Student: The target is 50S ribosomal protein L38e from the TACK group, possibly just one domain of it: MIYFSWWSEMPTEIKDVDEFIEISRRARYCLVKRLKDIVKLKLRTRRMLYTLKVKPSRTDEILKKIHCEVREI

The starting binder is an antibody Fv: VH: QVQLVQSGAEVKKPGASVKVSCKGSGYTSDKAYYHWVRQAPGQRLEWIGEIFPLTGITKYNQKFKGRVTLTVDISASTAYMELSSLRSEDTAVYYCARPPSKKSIKGNYIWGQGTLVTVSS VL: DVVMTQSPLSLPVTPGEPASISCRSSQSDDDDDLRSWYNWYLQKPGQSPQLLIYGAKIRASGVPDRFSGSGSGTDFTLKISRVEAEDVGVYYCMQENDDEDTFGQGTKVEIK

Modelled complex:
Amino acid sequence: MIYFSWWSEMPTEIKDVDEFIEISRRARYCLVKRLKDIVKLKLRTRRMLYTLKVKPSRTDEILKKIHCEVREI
Amino acid sequence: QVQLVQSGAEVKKPGASVKVSCKGSGYTSDKAYYHWVRQAPGQRLEWIGEIFPLTGITKYNQKFKGRVTLTVDISASTAYMELSSLRSEDTAVYYCARPPSKKSIKGNYIWGQGTLVTVSS
Amino acid sequence: DVVMTQSPLSLPVTPGEPASISCRSSQSDDDDDLRSWYNWYLQKPGQSPQLLIYGAKIRASGVPDRFSGSGSGTDFTLKISRVEAEDVGVYYCMQENDDEDTFGQGTKVEIK
């Protein structure tokens, strides 16, 4: 598989909430995509897009701990 | 419900500095950016920079790098823009702006009323 | 450096007719709204700017659905399906990216 540019290489799913919150300290923003049974949170850092999948009931609790600007999509 | 109130108009000589304040009321969040934008007479909107209150991290338009400093006093819900080494070309209305609520993306950004800075000899 | 180029710069309209404003970015980004964001603002006479569209196509809260945004890559369009008298003012496109925010020149929309 031939490698392209670094910004298209690694959409990365994070499963640990505390790790995701720590990454948010160096992210420009957190995108919130609300789906029927799941919410996808996405942290845009300079190099990477990190994704955390959470239940709708846990979303607001987690967003209170995020250290970057939250953007609903 | 949410308001940004800026400091009053200023008249400055070339080479001086100006510091514009932007006080938020109604809602305050250290997790939303303050943006600064100016508009010279008859000109387009021009982005100056942004500051994230929680971290104090700034970004500046390269045009102003070295002349602009953005700060925030979280306890006073007040952001500041200082522009130094003023030139006549810096004559403009200066705006601060930020989201009206915690959910910044879907709301209209609120803007301060603007601060006229006039630079003349 | 990013340059945002709007067309037209002046747009006289008749109320009830459609209007369309184009915006082109000087830099080609990936087709991924997560690296660069494209926004549209309206500055009505004597007022501060207000957000109409963000993420190229998402209407801000309270914006009438006669406003729509579209586009990808370097070319973006704002459409007003039926212009109303209250829609007069200067429309700006803006690119938000990791380094800076850049406004277009503005398009002055006015009644014929």

What is the site like?

Tutor: Its strands carry a largely basic set of target residues, including Arg28, Arg44 and Arg71, along with Tyr29, Leu31 and Glu72. Loops supply Arg46, Ile66 through Glu69, and Ile73, and a helix supplies Glu9. Binder residues take HC or LC for the heavy or light chain, numbered sequentially along each chain. All structures and binding outcomes here come from a prediction model, not from measurement.

Student: After HC Glu50 to Tyr, does the binder attach better than before?

Tutor: No, it is predicted to attach about as before. This CDR-H2 mutation trades a negative charge for an aromatic ring, but neither version settles into a reliable pose. The starting design remains the incumbent, the best so far, on which the next mutant is built.

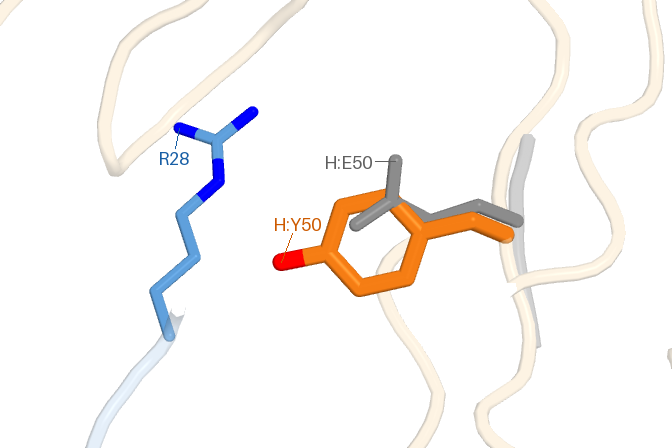
HC Glu50 to Tyr near target Arg28, with the old side chain gray, the new one orange and the target blue. In every panel, a dashed line is a polar contact in that particular model; some don't hold up in repeat predictions, and the text doesn't count them.

Student: How does HC Lys31 to Ile look for binding?

Tutor: Poor; predicted binding deteriorates. A flexible, charged side chain in CDR-H1 becomes branched and hydrophobic. With neither version placed confidently, no contact explains the decline.

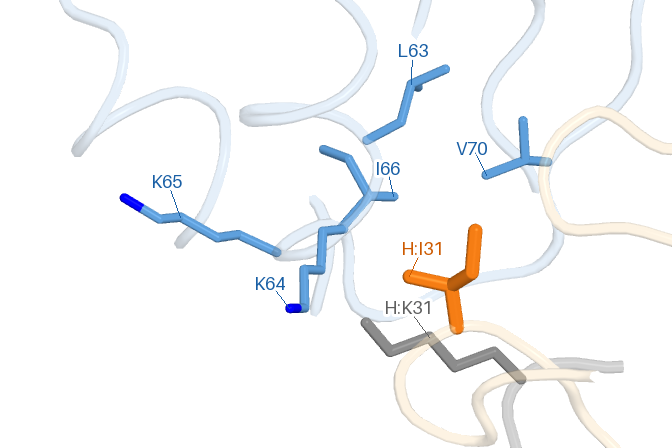
HC Lys31 to Ile, with target Leu63, Lys64, Lys65, Ile66 and Val70.

Student: Does LC Arg35 to Tyr help or hurt?

Tutor: It hurts, according to the prediction. CDR-L1 gives up a positive charge for a ring, but the binder's placement is uncertain both before and after.

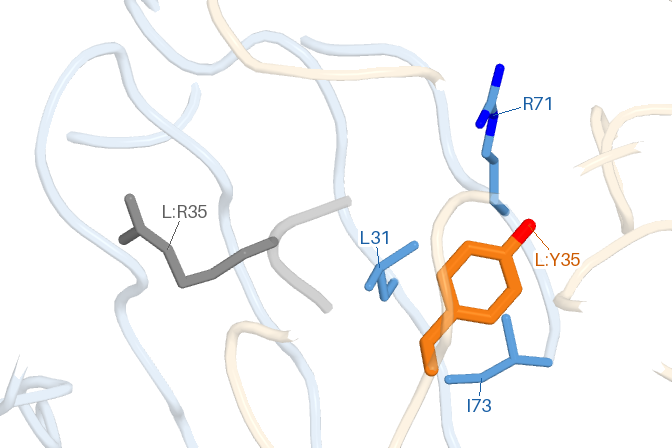
LC Arg35 to Tyr, with target Leu31, Arg71 and Ile73, the old binder overlaid on the new pose.

Student: Would LC Arg35 to Asp be worth keeping?

Tutor: No, computed binding declines with it, and there is still no dependable pose. Since both a ring and an acid fare worse, arginine's charge or reach may matter. LC Arg35 stays.

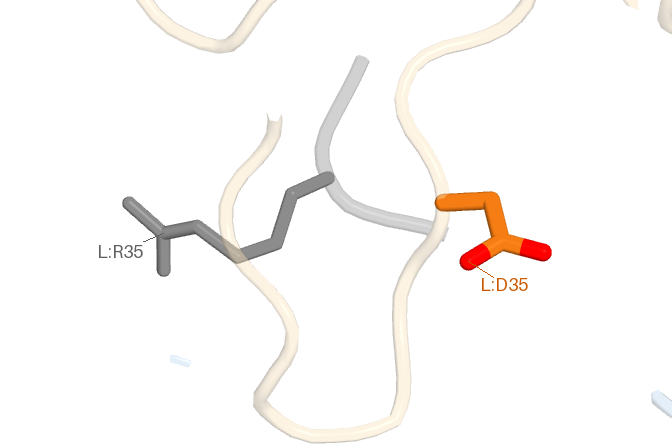
LC Arg35 to Asp, the old binder overlaid on the new pose, with no target residue close enough to draw.

Student: The HC Lys106 to Ala mutant and the incumbent bind about equally. True or false?

Tutor: False; the mutant is predicted to bind better, and a well-defined pose appears. HC Ala106, in CDR-H3, rests against target Arg71 and forms a backbone-to-backbone hydrogen bond with target Glu72. Removing a long, positive side chain beside an arginine plausibly lets the two backbones approach. This mutant becomes the incumbent.

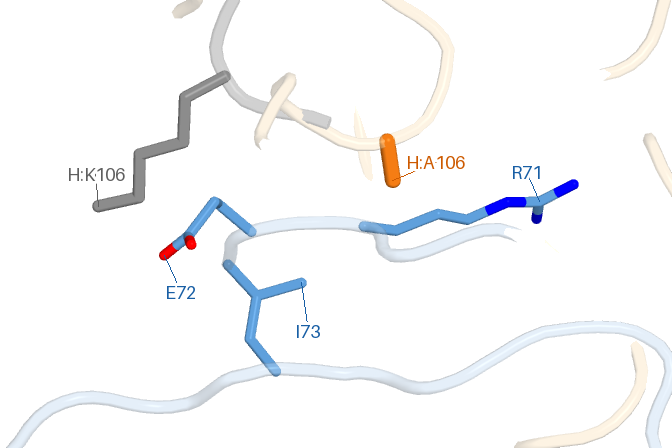
HC Lys106 to Ala, with target Arg71, Glu72 and Ile73, the old binder overlaid on the new pose.

Student: With HC His35 to Tyr and LC Trp37 to Tyr together, does the binder attach better?

Tutor: No, it is predicted to attach far less well. In the incumbent, HC His35 in CDR-H1 has no consistent target contact, while LC Trp37 in CDR-L1 hydrogen-bonds to target Tyr29 and lies against Leu31 and Ile73. The mutant has no clear pose. A smaller ring may cover that hydrophobic patch poorly, but neither mutation is tested alone, so either could be responsible.

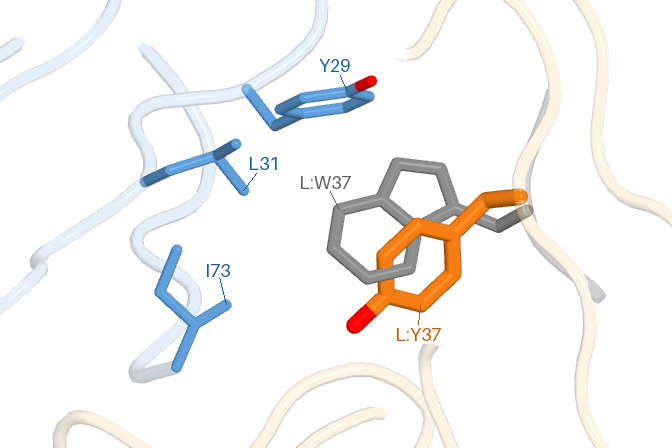
LC Trp37 to Tyr, with target Tyr29, Leu31 and Ile73, the mutant overlaid on the earlier pose.

Student: How does HC Tyr33 to Lys look?

Tutor: Unremarkable, with predicted binding about unchanged. This CDR-H1 tyrosine hydrogen-bonds to the backbone of target Arg28, and meets target Glu69 through both packing and a hydrogen bond from its own backbone. Lysine keeps only the packing, and the salt bridge from HC Lys103 to target Asp60 also goes. However, the backbones of LC Asp33, Leu34 and Arg35 gain hydrogen bonds to target Arg44, Tyr29 and Arg28, respectively, which may compensate. The incumbent stays.

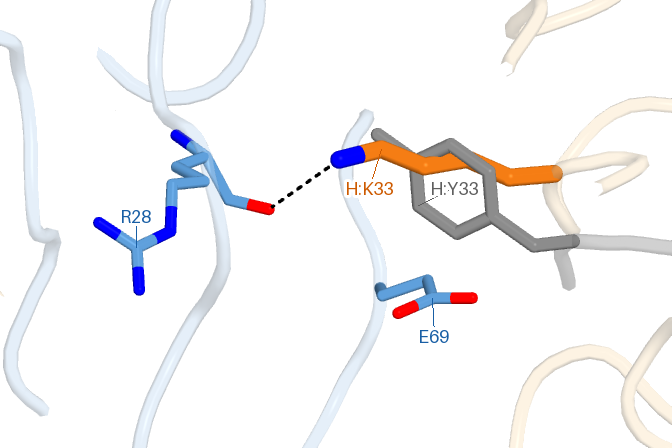
HC Tyr33 to Lys, with target Arg28 and Glu69.

Student: Does HC Phe52 to Trp help or hurt?

Tutor: It hurts predicted binding badly. HC Phe52, in CDR-H2, sits against target Cys68 and Glu69, and with tryptophan the pose becomes unreliable. The double ring may be too bulky for that fit.

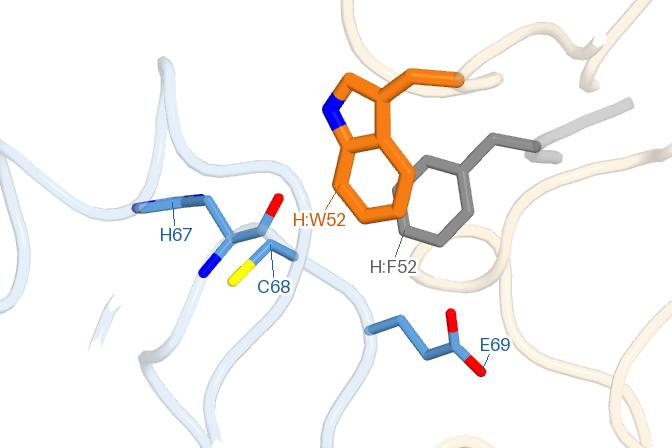
HC Phe52 to Trp, with target His67, Cys68 and Glu69.

Student: Would HC Phe52 to Tyr be worth adopting?

Tutor: No, modelled binding declines. Tyrosine adds only a hydroxyl, yet the packing against target Cys68 and Glu69 gives way to an uncertain placement. Perhaps that polar group finds neither room nor a partner.

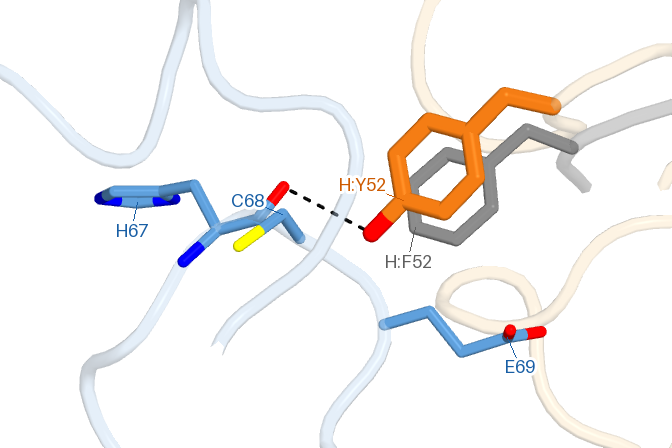
HC Phe52 to Tyr, with target His67, Cys68 and Glu69.

Student: HC Phe52 to Leu leaves binding about equal to the incumbent's. True or false?

Tutor: False; the mutant is expected to bind far worse, and has no settled pose. Leucine is hydrophobic but smaller and not flat, which suggests that target Cys68 and Glu69 need more than a greasy neighbour.

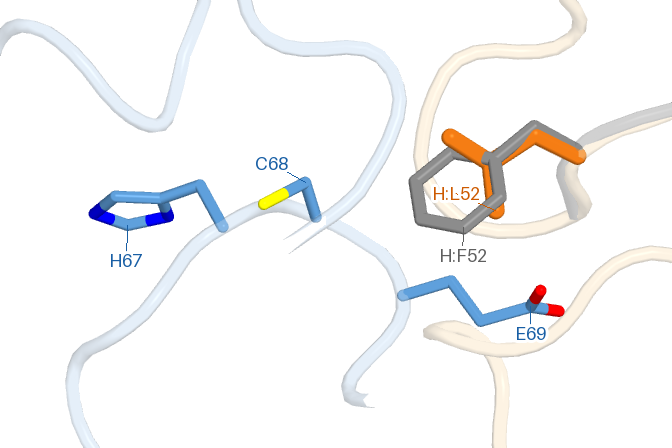
HC Phe52 to Leu, with target His67, Cys68 and Glu69, the mutant overlaid on the earlier pose.

Student: After HC Pro99 to Lys, does the binder attach better?

Tutor: No, it attaches less well in the prediction. This CDR-H3 proline only grazes target Glu69, and lysine leaves the pose in doubt. Although lysine could in principle pair with that glutamate, the target's nearby Arg71 may repel it.

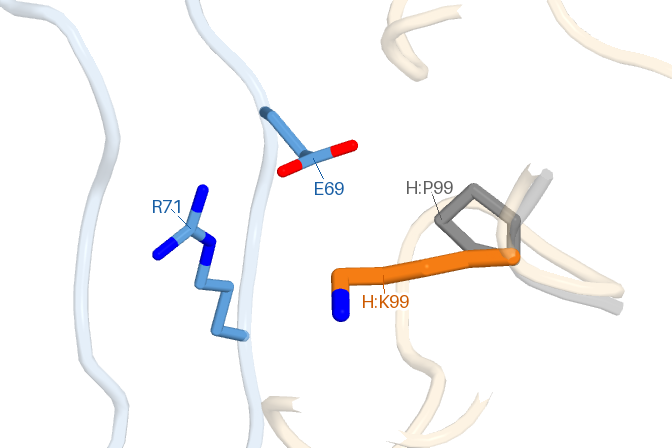
HC Pro99 to Lys, with target Glu69 and Arg71.

Student: How does HC Lys59 to Glu look for binding?

Tutor: Very poor; computed binding deteriorates sharply. HC Lys59, in CDR-H2, lies near the like charge of target Arg28, so an acid looks attractive on paper. Yet the mutant cannot be placed reliably, and the contacts do not explain why.

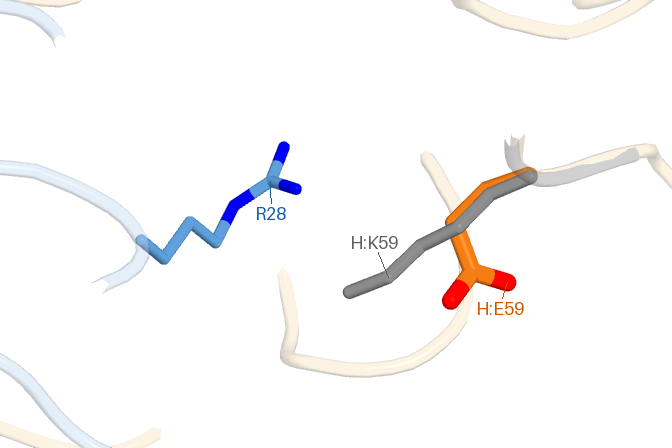
HC Lys59 to Glu, with target Arg28, the mutant overlaid on the earlier pose.

Student: Does HC Phe52 to Ile help or hurt?

Tutor: It hurts, with a large predicted loss. The fit against target Cys68 and Glu69 gives way to an ill-defined pose. As with leucine, a branched aliphatic group seems unable to replace the flat ring.

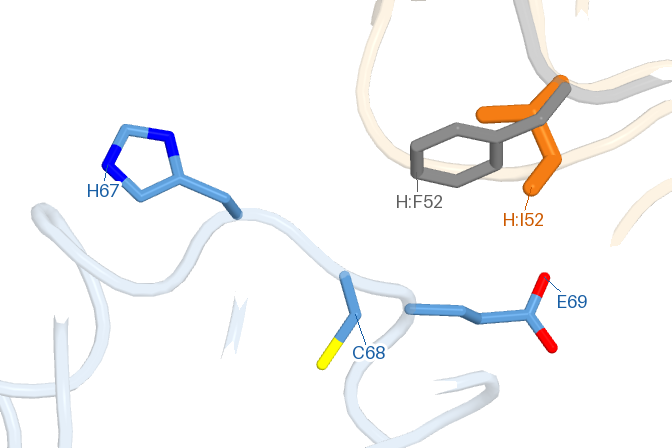
HC Phe52 to Ile, with target His67, Cys68 and Glu69, the mutant overlaid on the earlier pose.

Student: Would HC Ser104 to Gly be worth keeping?

Tutor: Yes, predicted binding improves with it. The CDR-H3 serine shares a backbone-to-backbone hydrogen bond with target Glu72, whereas glycine only brushes that residue. Elsewhere, the backbone of LC Leu34 gains a hydrogen bond to target Tyr29. The local contacts do not explain the gain, though glycine's flexibility may let the whole interface settle. The new incumbent carries HC Gly104 and Ala106.

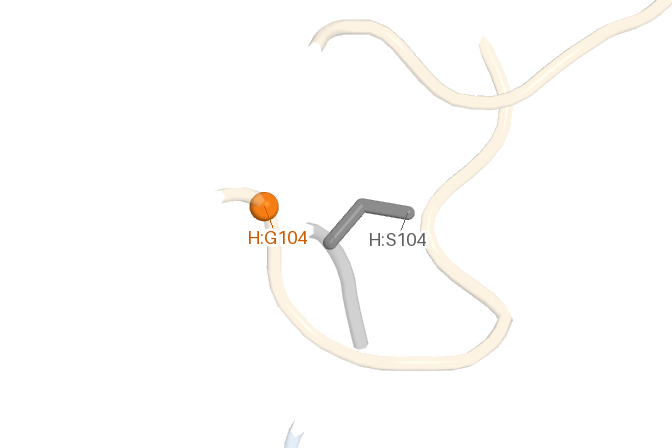
HC Ser104 to Gly, with no target residue close enough to draw.

Student: On this background, the HC Phe52 to Tyr mutant and the incumbent bind about equally. True or false?

Tutor: False; the mutant is predicted to bind far worse. Phenylalanine still lies against target Cys68 and Glu69, and tyrosine again yields no trustworthy pose. The hydroxyl appears unwelcome on both backgrounds, so HC Phe52 stays.

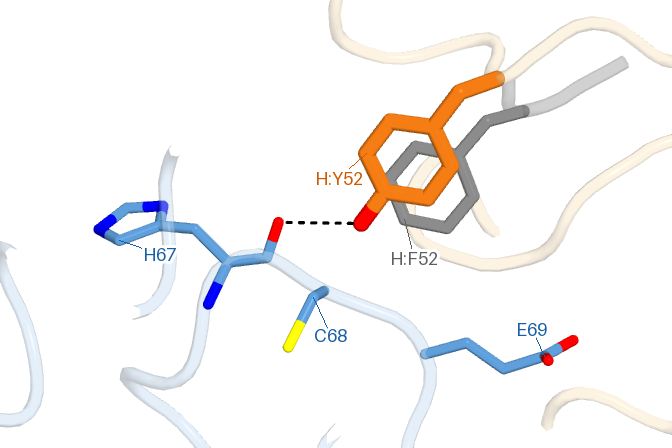
HC Phe52 to Tyr, with target His67, Cys68 and Glu69.

Student: After HC Leu54 to Tyr together with HC Pro99 to Leu, does the binder attach better?

Tutor: Yes, it is predicted to attach far better. In CDR-H2, HC Tyr54 keeps leucine's packing against target His67 and adds a hydrogen bond to it. HC Leu99 presses against target Glu69 and Arg71, where proline hardly reaches Glu69. Meanwhile, LC Arg35 trades a hydrogen bond to the backbone of target Arg46 for a salt bridge with target Glu9, and LC Asp98 gains packing against Arg46.

Tyrosine offers histidine both a ring and a polar group, and leucine can cover the carbon stems of charged residues without adding lysine's charge. Either may contribute, but their effects cannot be separated. Both enter the incumbent.

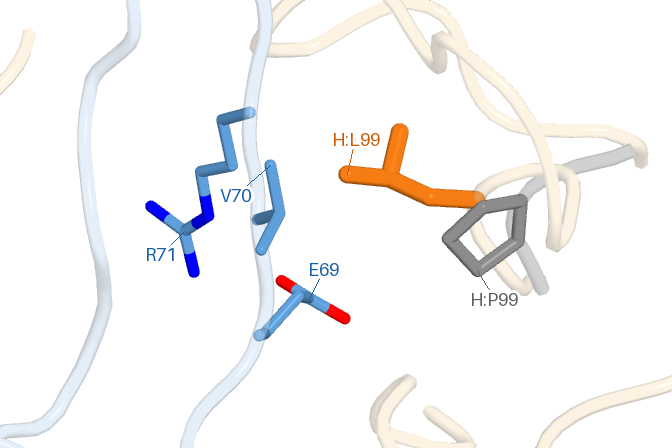
HC Pro99 to Leu, with target Glu69, Val70 and Arg71.

Student: How does HC Ala32 to Thr look?

Tutor: Poor; modelled binding deteriorates. In CDR-H1, threonine sits against target Glu69, which alanine only skims. HC Lys103 gains a salt bridge with target Asp60, and LC Asp33 gains a salt bridge and a backbone hydrogen bond to target Arg44. However, HC Leu99 loses its packing against target Arg71. That loss may outweigh the additions, and the incumbent keeps HC Ala32.

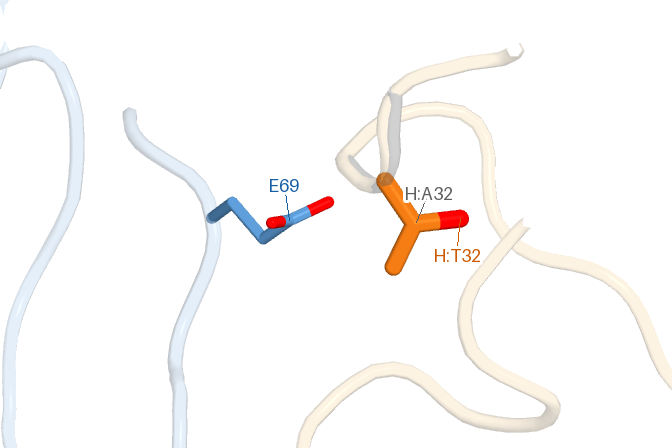
HC Ala32 to Thr, with target Glu69.

Student: Which design is best overall?

Tutor: The one combining HC Leu54 to Tyr, HC Pro99 to Leu, HC Ser104 to Gly and HC Lys106 to Ala. It has a confidently modelled interface and is predicted to bind far better than the start. Its sequence is: VH: QVQLVQSGAEVKKPGASVKVSCKGSGYTSDKAYYHWVRQAPGQRLEWIGEIFPYTGITKYNQKFKGRVTLTVDISASTAYMELSSLRSEDTAVYYCARLPSKKGIAGNYIWGQGTLVTVSS VL: DVVMTQSPLSLPVTPGEPASISCRSSQSDDDDDLRSWYNWYLQKPGQSPQLLIYGAKIRASGVPDRFSGSGSGTDFTLKISRVEAEDVGVYYCMQENDDEDTFGQGTKVEIK

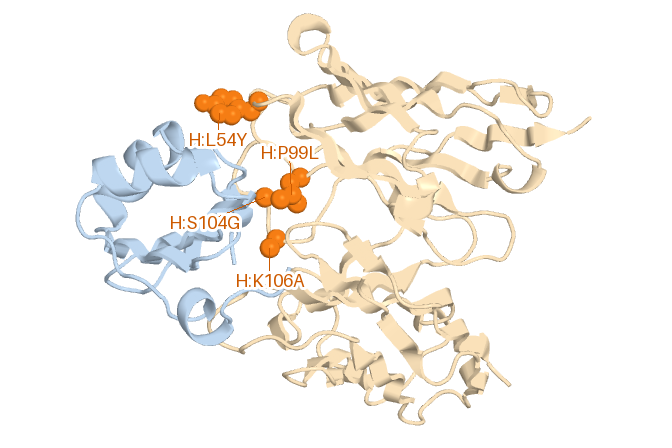
The whole final complex, with the target pale blue, the binder pale orange and side chains that differ from the start as orange spheres.

Student: What does this target want from a binder?

Tutor: The predictions favor small residues where CDR-H3 meets the target strand at Arg71 and Glu72. In the final complex, HC Gly104 and Ala106 both form backbone hydrogen bonds with Glu72, and HC Ile105 rests against it. Along the target loop from His67 to Glu69, they favor phenylalanine at HC 52 and, as a pair, tyrosine at HC 54 and leucine at HC 99. HC Tyr33 also contacts this loop, though lysine does about as well there.

Around that core, binder acids meet the target's arginines: HC Glu50 pairs with Arg28, LC Glu96 with Arg28 and Arg71, and LC Asp99 with Arg46, although no mutant establishes what these bridges are worth. LC Arg35 pairs with target Glu9, and the broad ring of LC Trp37 covers target Leu31 and Ile73.

The predictions disfavor lysine at HC 99 or 106, larger, hydroxylated or aliphatic replacements for HC Phe52, and tyrosine or aspartate at LC 35. They also count against isoleucine at HC 31, threonine at HC 32, tyrosines at HC 35 and LC 37 together, and glutamate at HC 59, however inviting that charge swap looks.